Computed single-residue variants of a nanobody against a Bet v 1 domain protein

The surface covered by the binder is formed by the first strand of the target, a neighboring strand, a nearby loop and one face of a helix. The target is a Bet_v_1 domain-containing protein from Pentapetalae, a relative of the major birch pollen allergen that gives the family its name. The binder is a nanobody of 124 residues. All structures and binding changes given here are model predictions; none was observed in an experiment.

Target sequence: MALRVETEVELKSPPEKIYNLFKKEAYLIPAASPTNLQTVEVHEGDWETHGSVKLWKYTLEGNAETFKERIELDDENLKVTLVGLDGDVFKFYKSYKIIIHYVPKGEGTLAKVALEYEKLSEHVPDPIYKYLALVVTLTKDKDAHLAKA

Starting binder sequence: QVQLQESGGGLVQAGDSLRLSCAASGRTDGLENMGWFRQAPGKEREFVAGIQWSLGFTHYADFVKGRFTISRDNVKNTVYLQMNSLKPEDTAVYYCAATDDSDGSTYSTEYDYWGQGTQVTVSS

Folding the sequences together gives this model.
Amino acid sequence: MALRVETEVELKSPPEKIYNLFKKEAYLIPAASPTNLQTVEVHEGDWETHGSVKLWKYTLEGNAETFKERIELDDENLKVTLVGLDGDVFKFYKSYKIIIHYVPKGEGTLAKVALEYEKLSEHVPDPIYKYLALVVTLTKDKDAHLAKA
Amino acid sequence: QVQLQESGGGLVQAGDSLRLSCAASGRTDGLENMGWFRQAPGKEREFVAGIQWSLGFTHYADFVKGRFTISRDNVKNTVYLQMNSLKPEDTAVYYCAATDDSDGSTYSTEYDYWGQGTQVTVSS
């Protein structure tokens, strides 16, 4: 069964600014959230192109994990989708993607954050809210980083 | 030690909207997740939507497809299910459920407290 978890996060940065950080300058994100995110590497394509593949190394509750994704960019709607290809989330899920939609709100942004996924097993507990919370934390840290720049 | 009381069910036509309410009472200070399940005659009880209390994370089954929205009123300890664009396939008894487990779960066995159910019937 396909499932979706979601939340909204208010950010101070204008939506194009925070979208472009993710689209063009993802190599800066580990510095914005060093406790949670250690590295990001381009495995196919480059830092800016729709369909590029990146490998993320991150920490969840003290455990080192990896996530390999293909990025889908929607410049018109300022929406980023990270389509999971490999990584620790696949211990629980047979499909997994992160979706962040940056919507204007005043001079800032309402970030609509969602995970769409399918479970490997209907009867095994999975930590989906922990993954959503991590993405929310990274989103807030990116916004705070832009405010200091 | 937690009581859940559903309300808002009824008979409606396809395309109509309905709002279900679930009021929680008793020892509610430990609850971390509340949600809605439904059961049609001859079918298994299935997850509809959930809300995580502290962070406000929401969780939806795919068949919802943006038609249903779960929300909470923290002052009233009440959870709502706004159901729009109702279809005959949505006809079921809708149950409110709650648990002190902070992880999102789509399994009925992970929920400790249950309401009595409220009937929603959608005619074509």

Residues were numbered sequentially along each chain. In the starting design, the second CDR loop (CDR2) and the framework just after it ran beside the first target strand. Backbone hydrogen bonds joined binder Thr58, Tyr60 and Asp62 to target Glu6, Arg4 and Ala2. Binder Phe57 sat against target Thr7, Tyr129, Leu132 and Ala133, and binder Gln52 also rested on Tyr129. Binder His59 contacted target Val5 and Tyr117. From the third CDR loop (CDR3), binder Thr106 met target Leu3 and binder Tyr107 met target Glu122. Each variant below was compared with the running best, which at the outset was this starting design.

1. The F57V variant of the binder was predicted to engage the target far less strongly than the running best did, and it was not carried forward. Phe57, in CDR2, had filled a patch made by target Thr7, Tyr129, Leu132 and Ala133. With valine the model reached no dependable placement, so no new contacts could be read. Valine is hydrophobic but much smaller than phenylalanine, and probably covered too little of this patch.

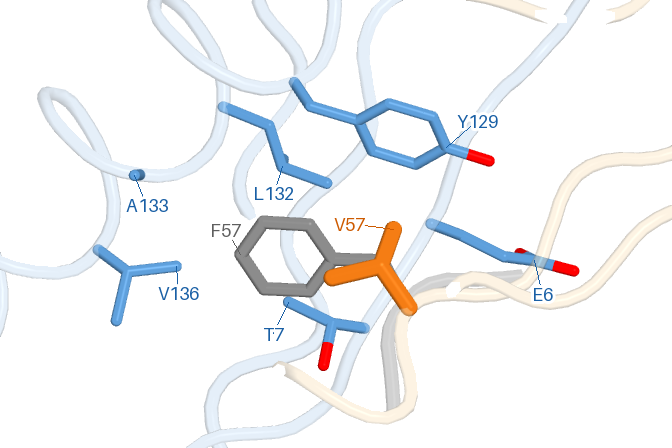
Close-up of F57V, with the old side chain in gray, the new one in orange and target residues including Thr7, Tyr129, Leu132 and Ala133 in blue. Only one of the repeated predictions is pictured each time, with dashes for its possible hydrogen bonds; the text goes by what most predictions agree on, which may be fewer bonds.

2. D103E appeared, in the model, to have no real effect on binding to the target, and the running best was kept. Asp103, in CDR3, had only grazed target Tyr129. Glutamate made similarly light contact with target Asp126, Tyr129 and Lys130. The substitution preserved the negative charge, which may be why so little changed.

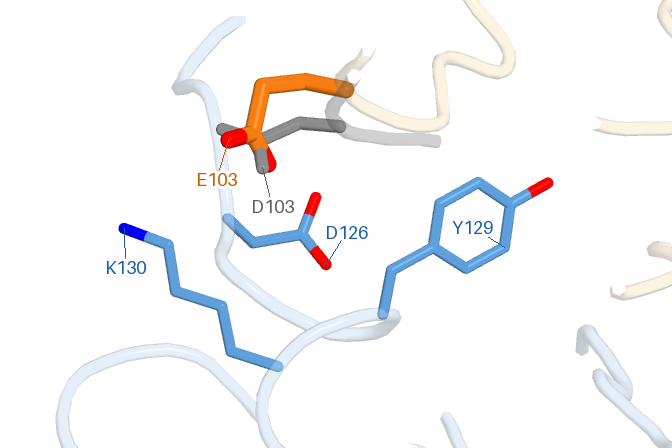
Close-up of D103E, with target Asp126, Tyr129 and Lys130.

3. With F57N, the predicted affinity of the binder for the target fell sharply, and the substitution was dropped. It replaced the same CDR2 phenylalanine that had covered target Thr7, Tyr129, Leu132 and Ala133. Again the modelled complex was too uncertain to show what the new residue touched. Asparagine is small and polar, a likely poor match for a largely hydrophobic patch.

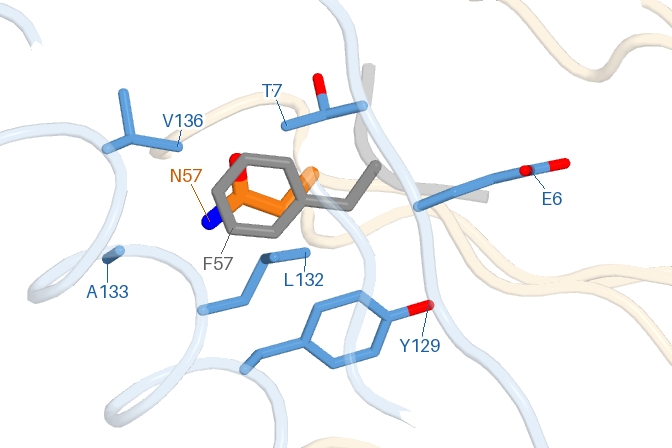
Close-up of F57N, with target residues including Thr7, Tyr129, Leu132 and Ala133.

4. In the T106K variant, predicted recognition of the target was much poorer, and the running best stood. Thr106, in CDR3, had rested against target Leu3. The lysine variant gave no trustworthy arrangement from which to read replacement contacts. A long, charged side chain was probably ill suited to a position facing a leucine.

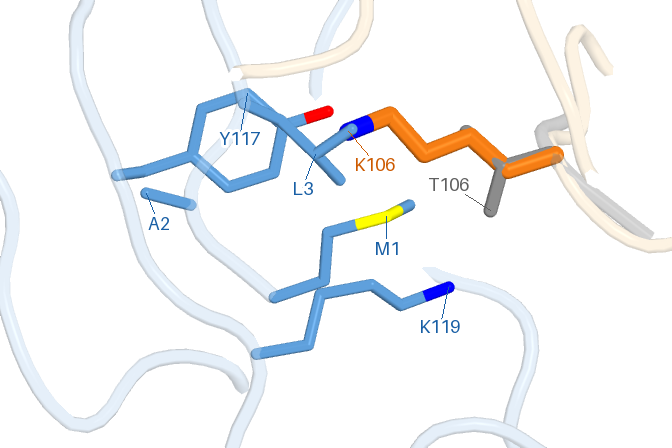
Close-up of T106K, the variant laid onto the earlier design's pose, with target Met1, Ala2, Leu3, Tyr117 and Lys119.

5. Y107W was expected to weaken the complex with the target greatly, and it was not retained. Tyr107, in CDR3, had packed against target Glu122 while its side chain hydrogen-bonded to that residue's backbone. The model did not settle on a position for the tryptophan variant. The larger ring may have been difficult to accommodate here.

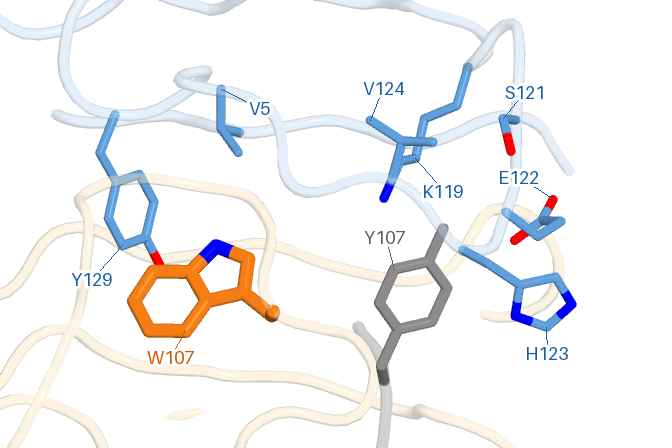
Close-up of Y107W, the variant laid onto the earlier design's pose, with target residues including Lys119, Glu122 and His123.

6. The Q52E variant of the binder was predicted to engage the target about as strongly as the running best did, and the glutamine was kept. Gln52, in CDR2, had lain against target Tyr129, and glutamate did the same. The two side chains are similar in size, so the contact probably depended little on the added charge.

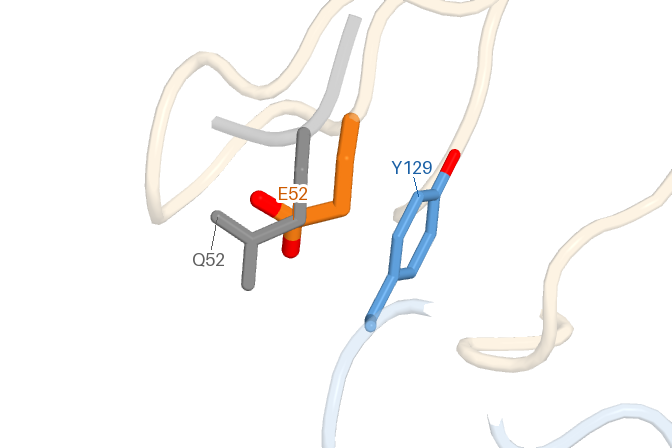
Close-up of Q52E, with target Tyr129.

7. Y107F appeared, in the model, to impair binding to the target severely, and the tyrosine stayed. This CDR3 residue had packed on target Glu122 and hydrogen-bonded to its backbone. Phenylalanine keeps the ring but lacks the hydroxyl, so it could not have made that side-chain hydrogen bond. Its loss may have contributed, although without a confident modelled complex the new surroundings remained unknown.

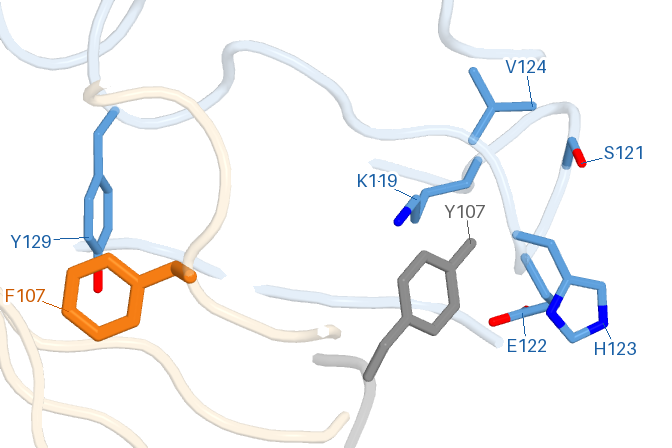
Close-up of Y107F, the variant laid onto the earlier design's pose, with target residues including Lys119, Glu122 and His123.

8. With H59L, the predicted affinity of the binder for the target rose, and this variant became the running best. His59, in CDR2, had packed on target Val5 and hydrogen-bonded to target Tyr117. Leucine gave up the hydrogen bond but packed on both residues. A hydrophobic side chain probably suited the valine and the tyrosine ring better than histidine did.

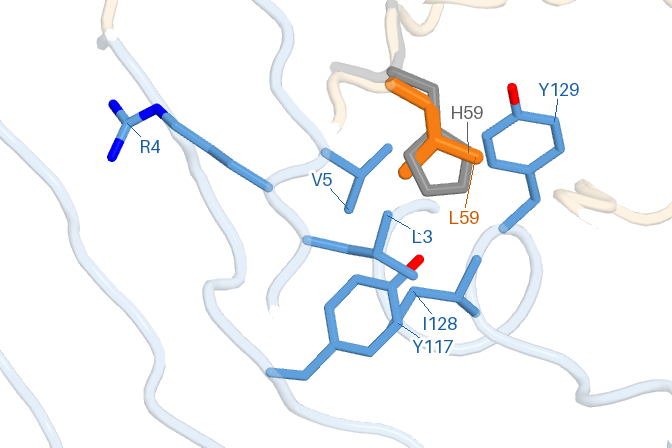
Close-up of H59L, with target residues including Val5, Tyr117 and Tyr129.

9. In the T106M variant, now built on the design carrying Leu59, predicted recognition of the target was much poorer, and the substitution was discarded. Thr106 had packed on target Leu3. Methionine, though hydrophobic like that leucine, yielded no reliable modelled complex. Since lysine had also failed here, side-chain length was a more likely problem than charge alone.

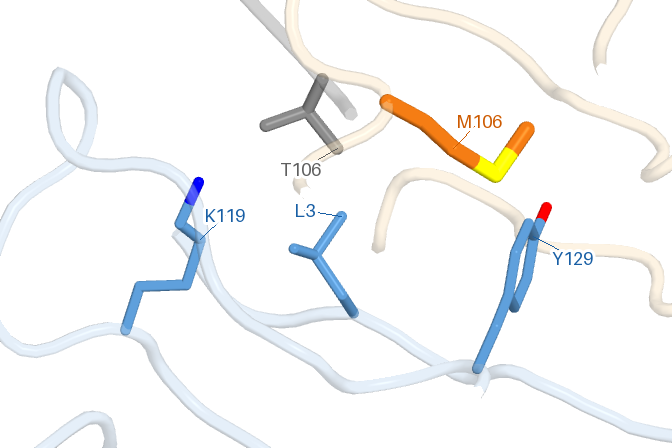
Close-up of T106M, the variant laid onto the earlier design's pose, with target Leu3, Lys119 and Tyr129.

10. Y107T was expected to strengthen the complex with the target, and it was carried forward alongside Leu59. In the running best, Tyr107 had packed on and hydrogen-bonded to target His123, rather than meeting Glu122 as in the starting design. The threonine side chain instead hydrogen-bonded to the backbone of target Glu122. A small side chain with a hydroxyl may have fitted this spot better than a large ring.

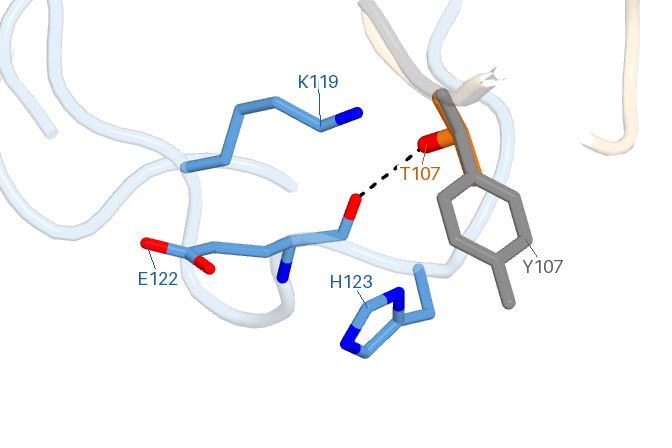
Close-up of Y107T, with target Lys119, Glu122 and His123.

11. The D103G variant of the binder was predicted to engage the target far less strongly than the running best did, so Asp103 remained. The aspartate had made only slight contact with target Asp126, Tyr129 and Lys130; glycine kept just a slight touch on Tyr129. Such small losses do not account for so large a drop. Glycine's greater backbone flexibility may have unsettled CDR3, but the contacts cannot confirm this.

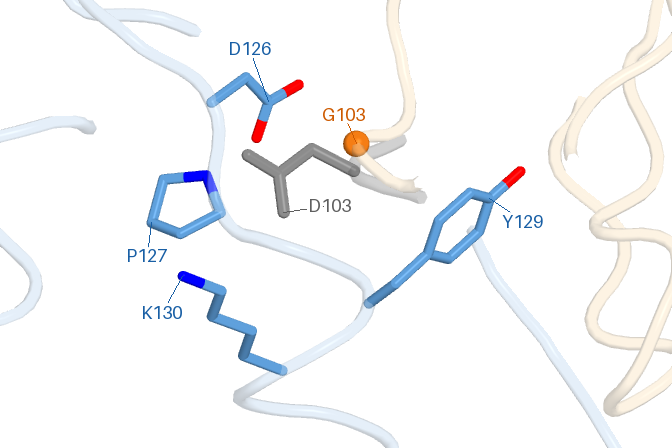
Close-up of D103G, with target Asp126, Pro127, Tyr129 and Lys130.

12. T58R appeared, in the model, to improve binding to the target, and it joined Leu59 and Thr107 in the running best. Thr58, in CDR2, had bonded to target Glu6 through its backbone and also through its side chain, which reached the Glu6 backbone. Arginine kept the bond between backbones, packed on Glu6 and formed a salt bridge with it. The attraction between opposite charges probably favored the change.

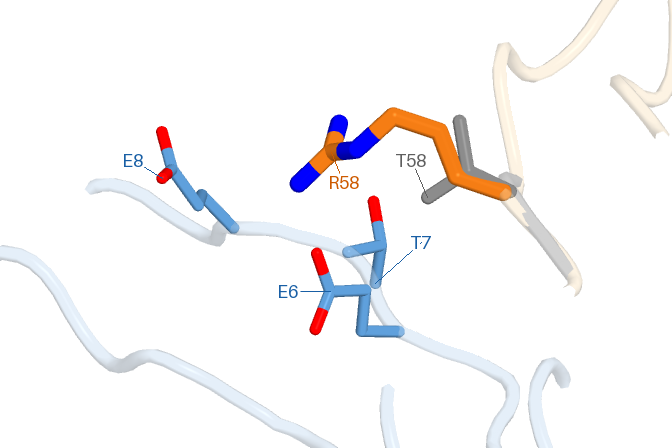
Close-up of T58R, with target Glu6, Thr7 and Glu8.

13. With F57L, the predicted affinity of the binder for the target fell sharply, and the phenylalanine was retained. In the running best, Phe57 packed on target Thr7, Tyr129, Leu132, Ala133 and Val136. Leucine held the first three but lost Ala133 and Val136, and binder Arg58 no longer packed on target Glu6. Leucine is hydrophobic but smaller and not aromatic, so hydrophobicity alone was apparently not enough.

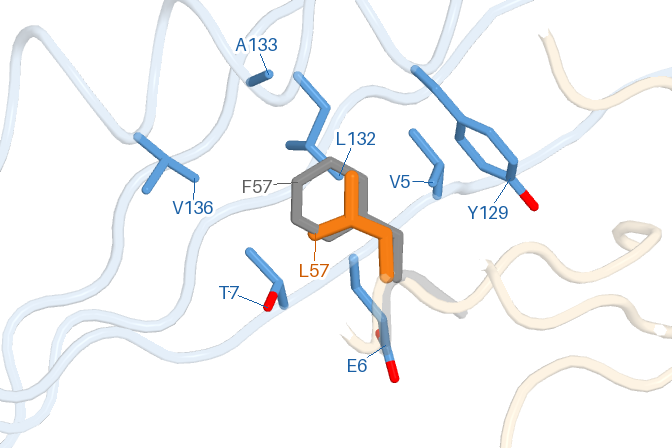
Close-up of F57L, with target residues including Thr7, Tyr129, Leu132, Ala133 and Val136.

14. In the F57Q variant, predicted recognition of the target was poorer, and the running best did not change. Glutamine packed on target Tyr129 and Leu132 and its side chain hydrogen-bonded to the Tyr129 backbone, but contact with Thr7, Ala133 and Val136 was lost. Elsewhere, binder Arg58 gained a salt bridge with target Glu8, and binder Leu59 packed on Tyr129. These gains apparently did not make up for the hydrophobic cover that phenylalanine had provided.

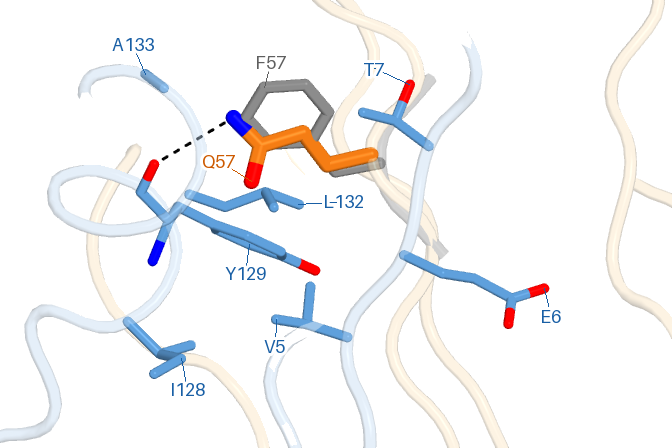
Close-up of F57Q, with target residues including Thr7, Tyr129, Leu132 and Ala133.

15. L59P was expected to weaken the complex with the target, and Leu59 was kept. Leucine had packed on target Val5 and Tyr117, whereas proline held only Val5. Binder Thr107 gained hydrogen bonds to target Lys119 and Glu122, yet the prediction still worsened. The smaller side chain's loss of Tyr117 was a plausible cause.

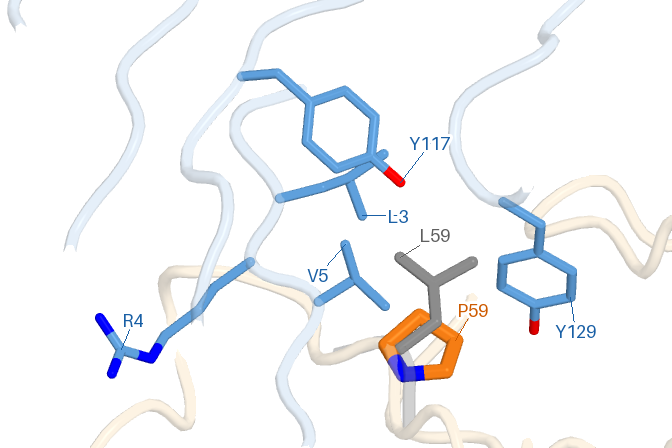
Close-up of L59P, with target residues including Val5, Tyr117 and Tyr129.

16. The G50I variant of the binder was predicted to engage the target about as strongly as the running best did, and it was not adopted. Gly50, in CDR2, had no steady contact with the target. Isoleucine brushed target Tyr129, and binder Asn33, in the first CDR loop, packed on the same tyrosine. The extra contact was apparently too slight to matter.

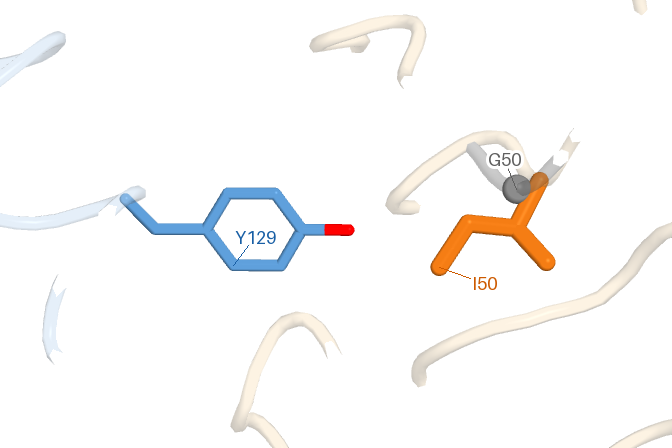
Close-up of G50I, with target Tyr129.

17. F57H appeared, in the model, to impair binding to the target, and Phe57 again remained. Histidine still packed on target Thr7, Tyr129 and Leu132 but lost Ala133 and Val136. New contacts arose elsewhere: salt bridges from binder Arg58 to target Glu8 and from binder Asp103 to target Lys130, and packing of binder Glu110 on target Pro125. Histidine is aromatic but smaller and more polar than phenylalanine, which probably made it a weaker match for the hydrophobic patch.

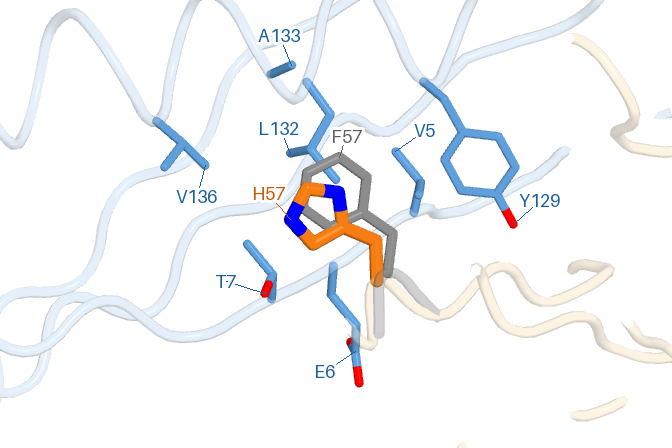
Close-up of F57H, with target residues including Thr7, Tyr129, Leu132, Ala133 and Val136.

18. With L59D, the predicted affinity of the binder for the target fell, and the substitution was rejected. Aspartate still packed on target Val5, but it exchanged Tyr117 for packing and a hydrogen bond with Tyr129. A charged side chain was probably a poor replacement for leucine beside Val5, and the new hydrogen bond did not offset the change.

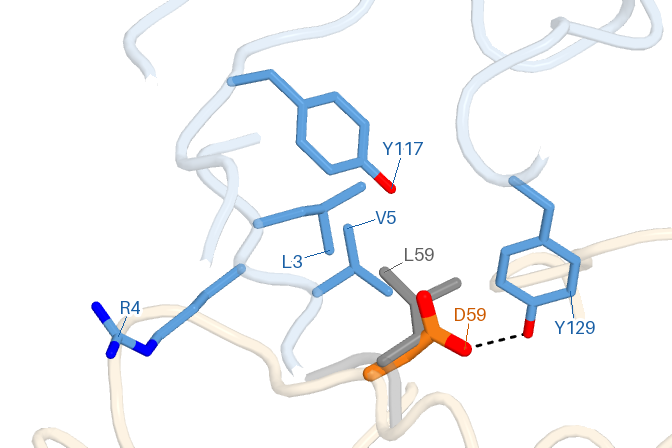
Close-up of L59D, with target residues including Val5, Tyr117 and Tyr129.

The overall best design was therefore the one carrying H59L/Y107T/T58R, predicted to bind far more strongly than the starting design.

Final binder sequence: QVQLQESGGGLVQAGDSLRLSCAASGRTDGLENMGWFRQAPGKEREFVAGIQWSLGFRLYADFVKGRFTISRDNVKNTVYLQMNSLKPEDTAVYYCAATDDSDGSTTSTEYDYWGQGTQVTVSS

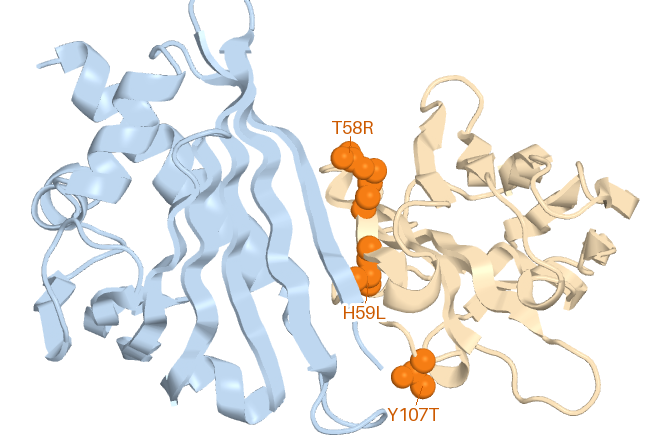
The whole final complex, with the target in pale blue, the binder in pale orange and the side chains that differ from the start as orange spheres.

What this target wants from a binder, as far as the predictions show, is a CDR2 that lines the first strand and also covers the nearby helix. At position 57 they favor phenylalanine, which reaches Thr7, Tyr129, Leu132, Ala133 and Val136 of the target. Valine, leucine, asparagine, glutamine and histidine all fared worse, so neither hydrophobicity nor an aromatic ring was sufficient by itself. At position 59 leucine was preferred to histidine, proline and aspartate, consistent with a need for hydrophobic contact with both Val5 and Tyr117. At position 58 arginine improved on threonine, probably by pairing with the acidic Glu6. The backbone hydrogen bonds from binder residues 58, 60 and 62 to the target strand persisted in the final model and seem worth preserving.

In CDR3, the predictions favor keeping threonine at position 106, where it contacted Met1, Leu3 and Lys119 in the final complex, and avoiding long side chains such as lysine and methionine. At position 107 threonine was preferred to tyrosine, while tryptophan and phenylalanine did badly. Those two were tried before Leu59 was present, however, so the comparison is not exact, and Thr107 was not among the main contacts of the final complex. An acidic residue at position 103 appears safer than glycine, for reasons the contacts leave unclear. Positions 50 and 52 tolerated the single substitutions tried, and offered little gain.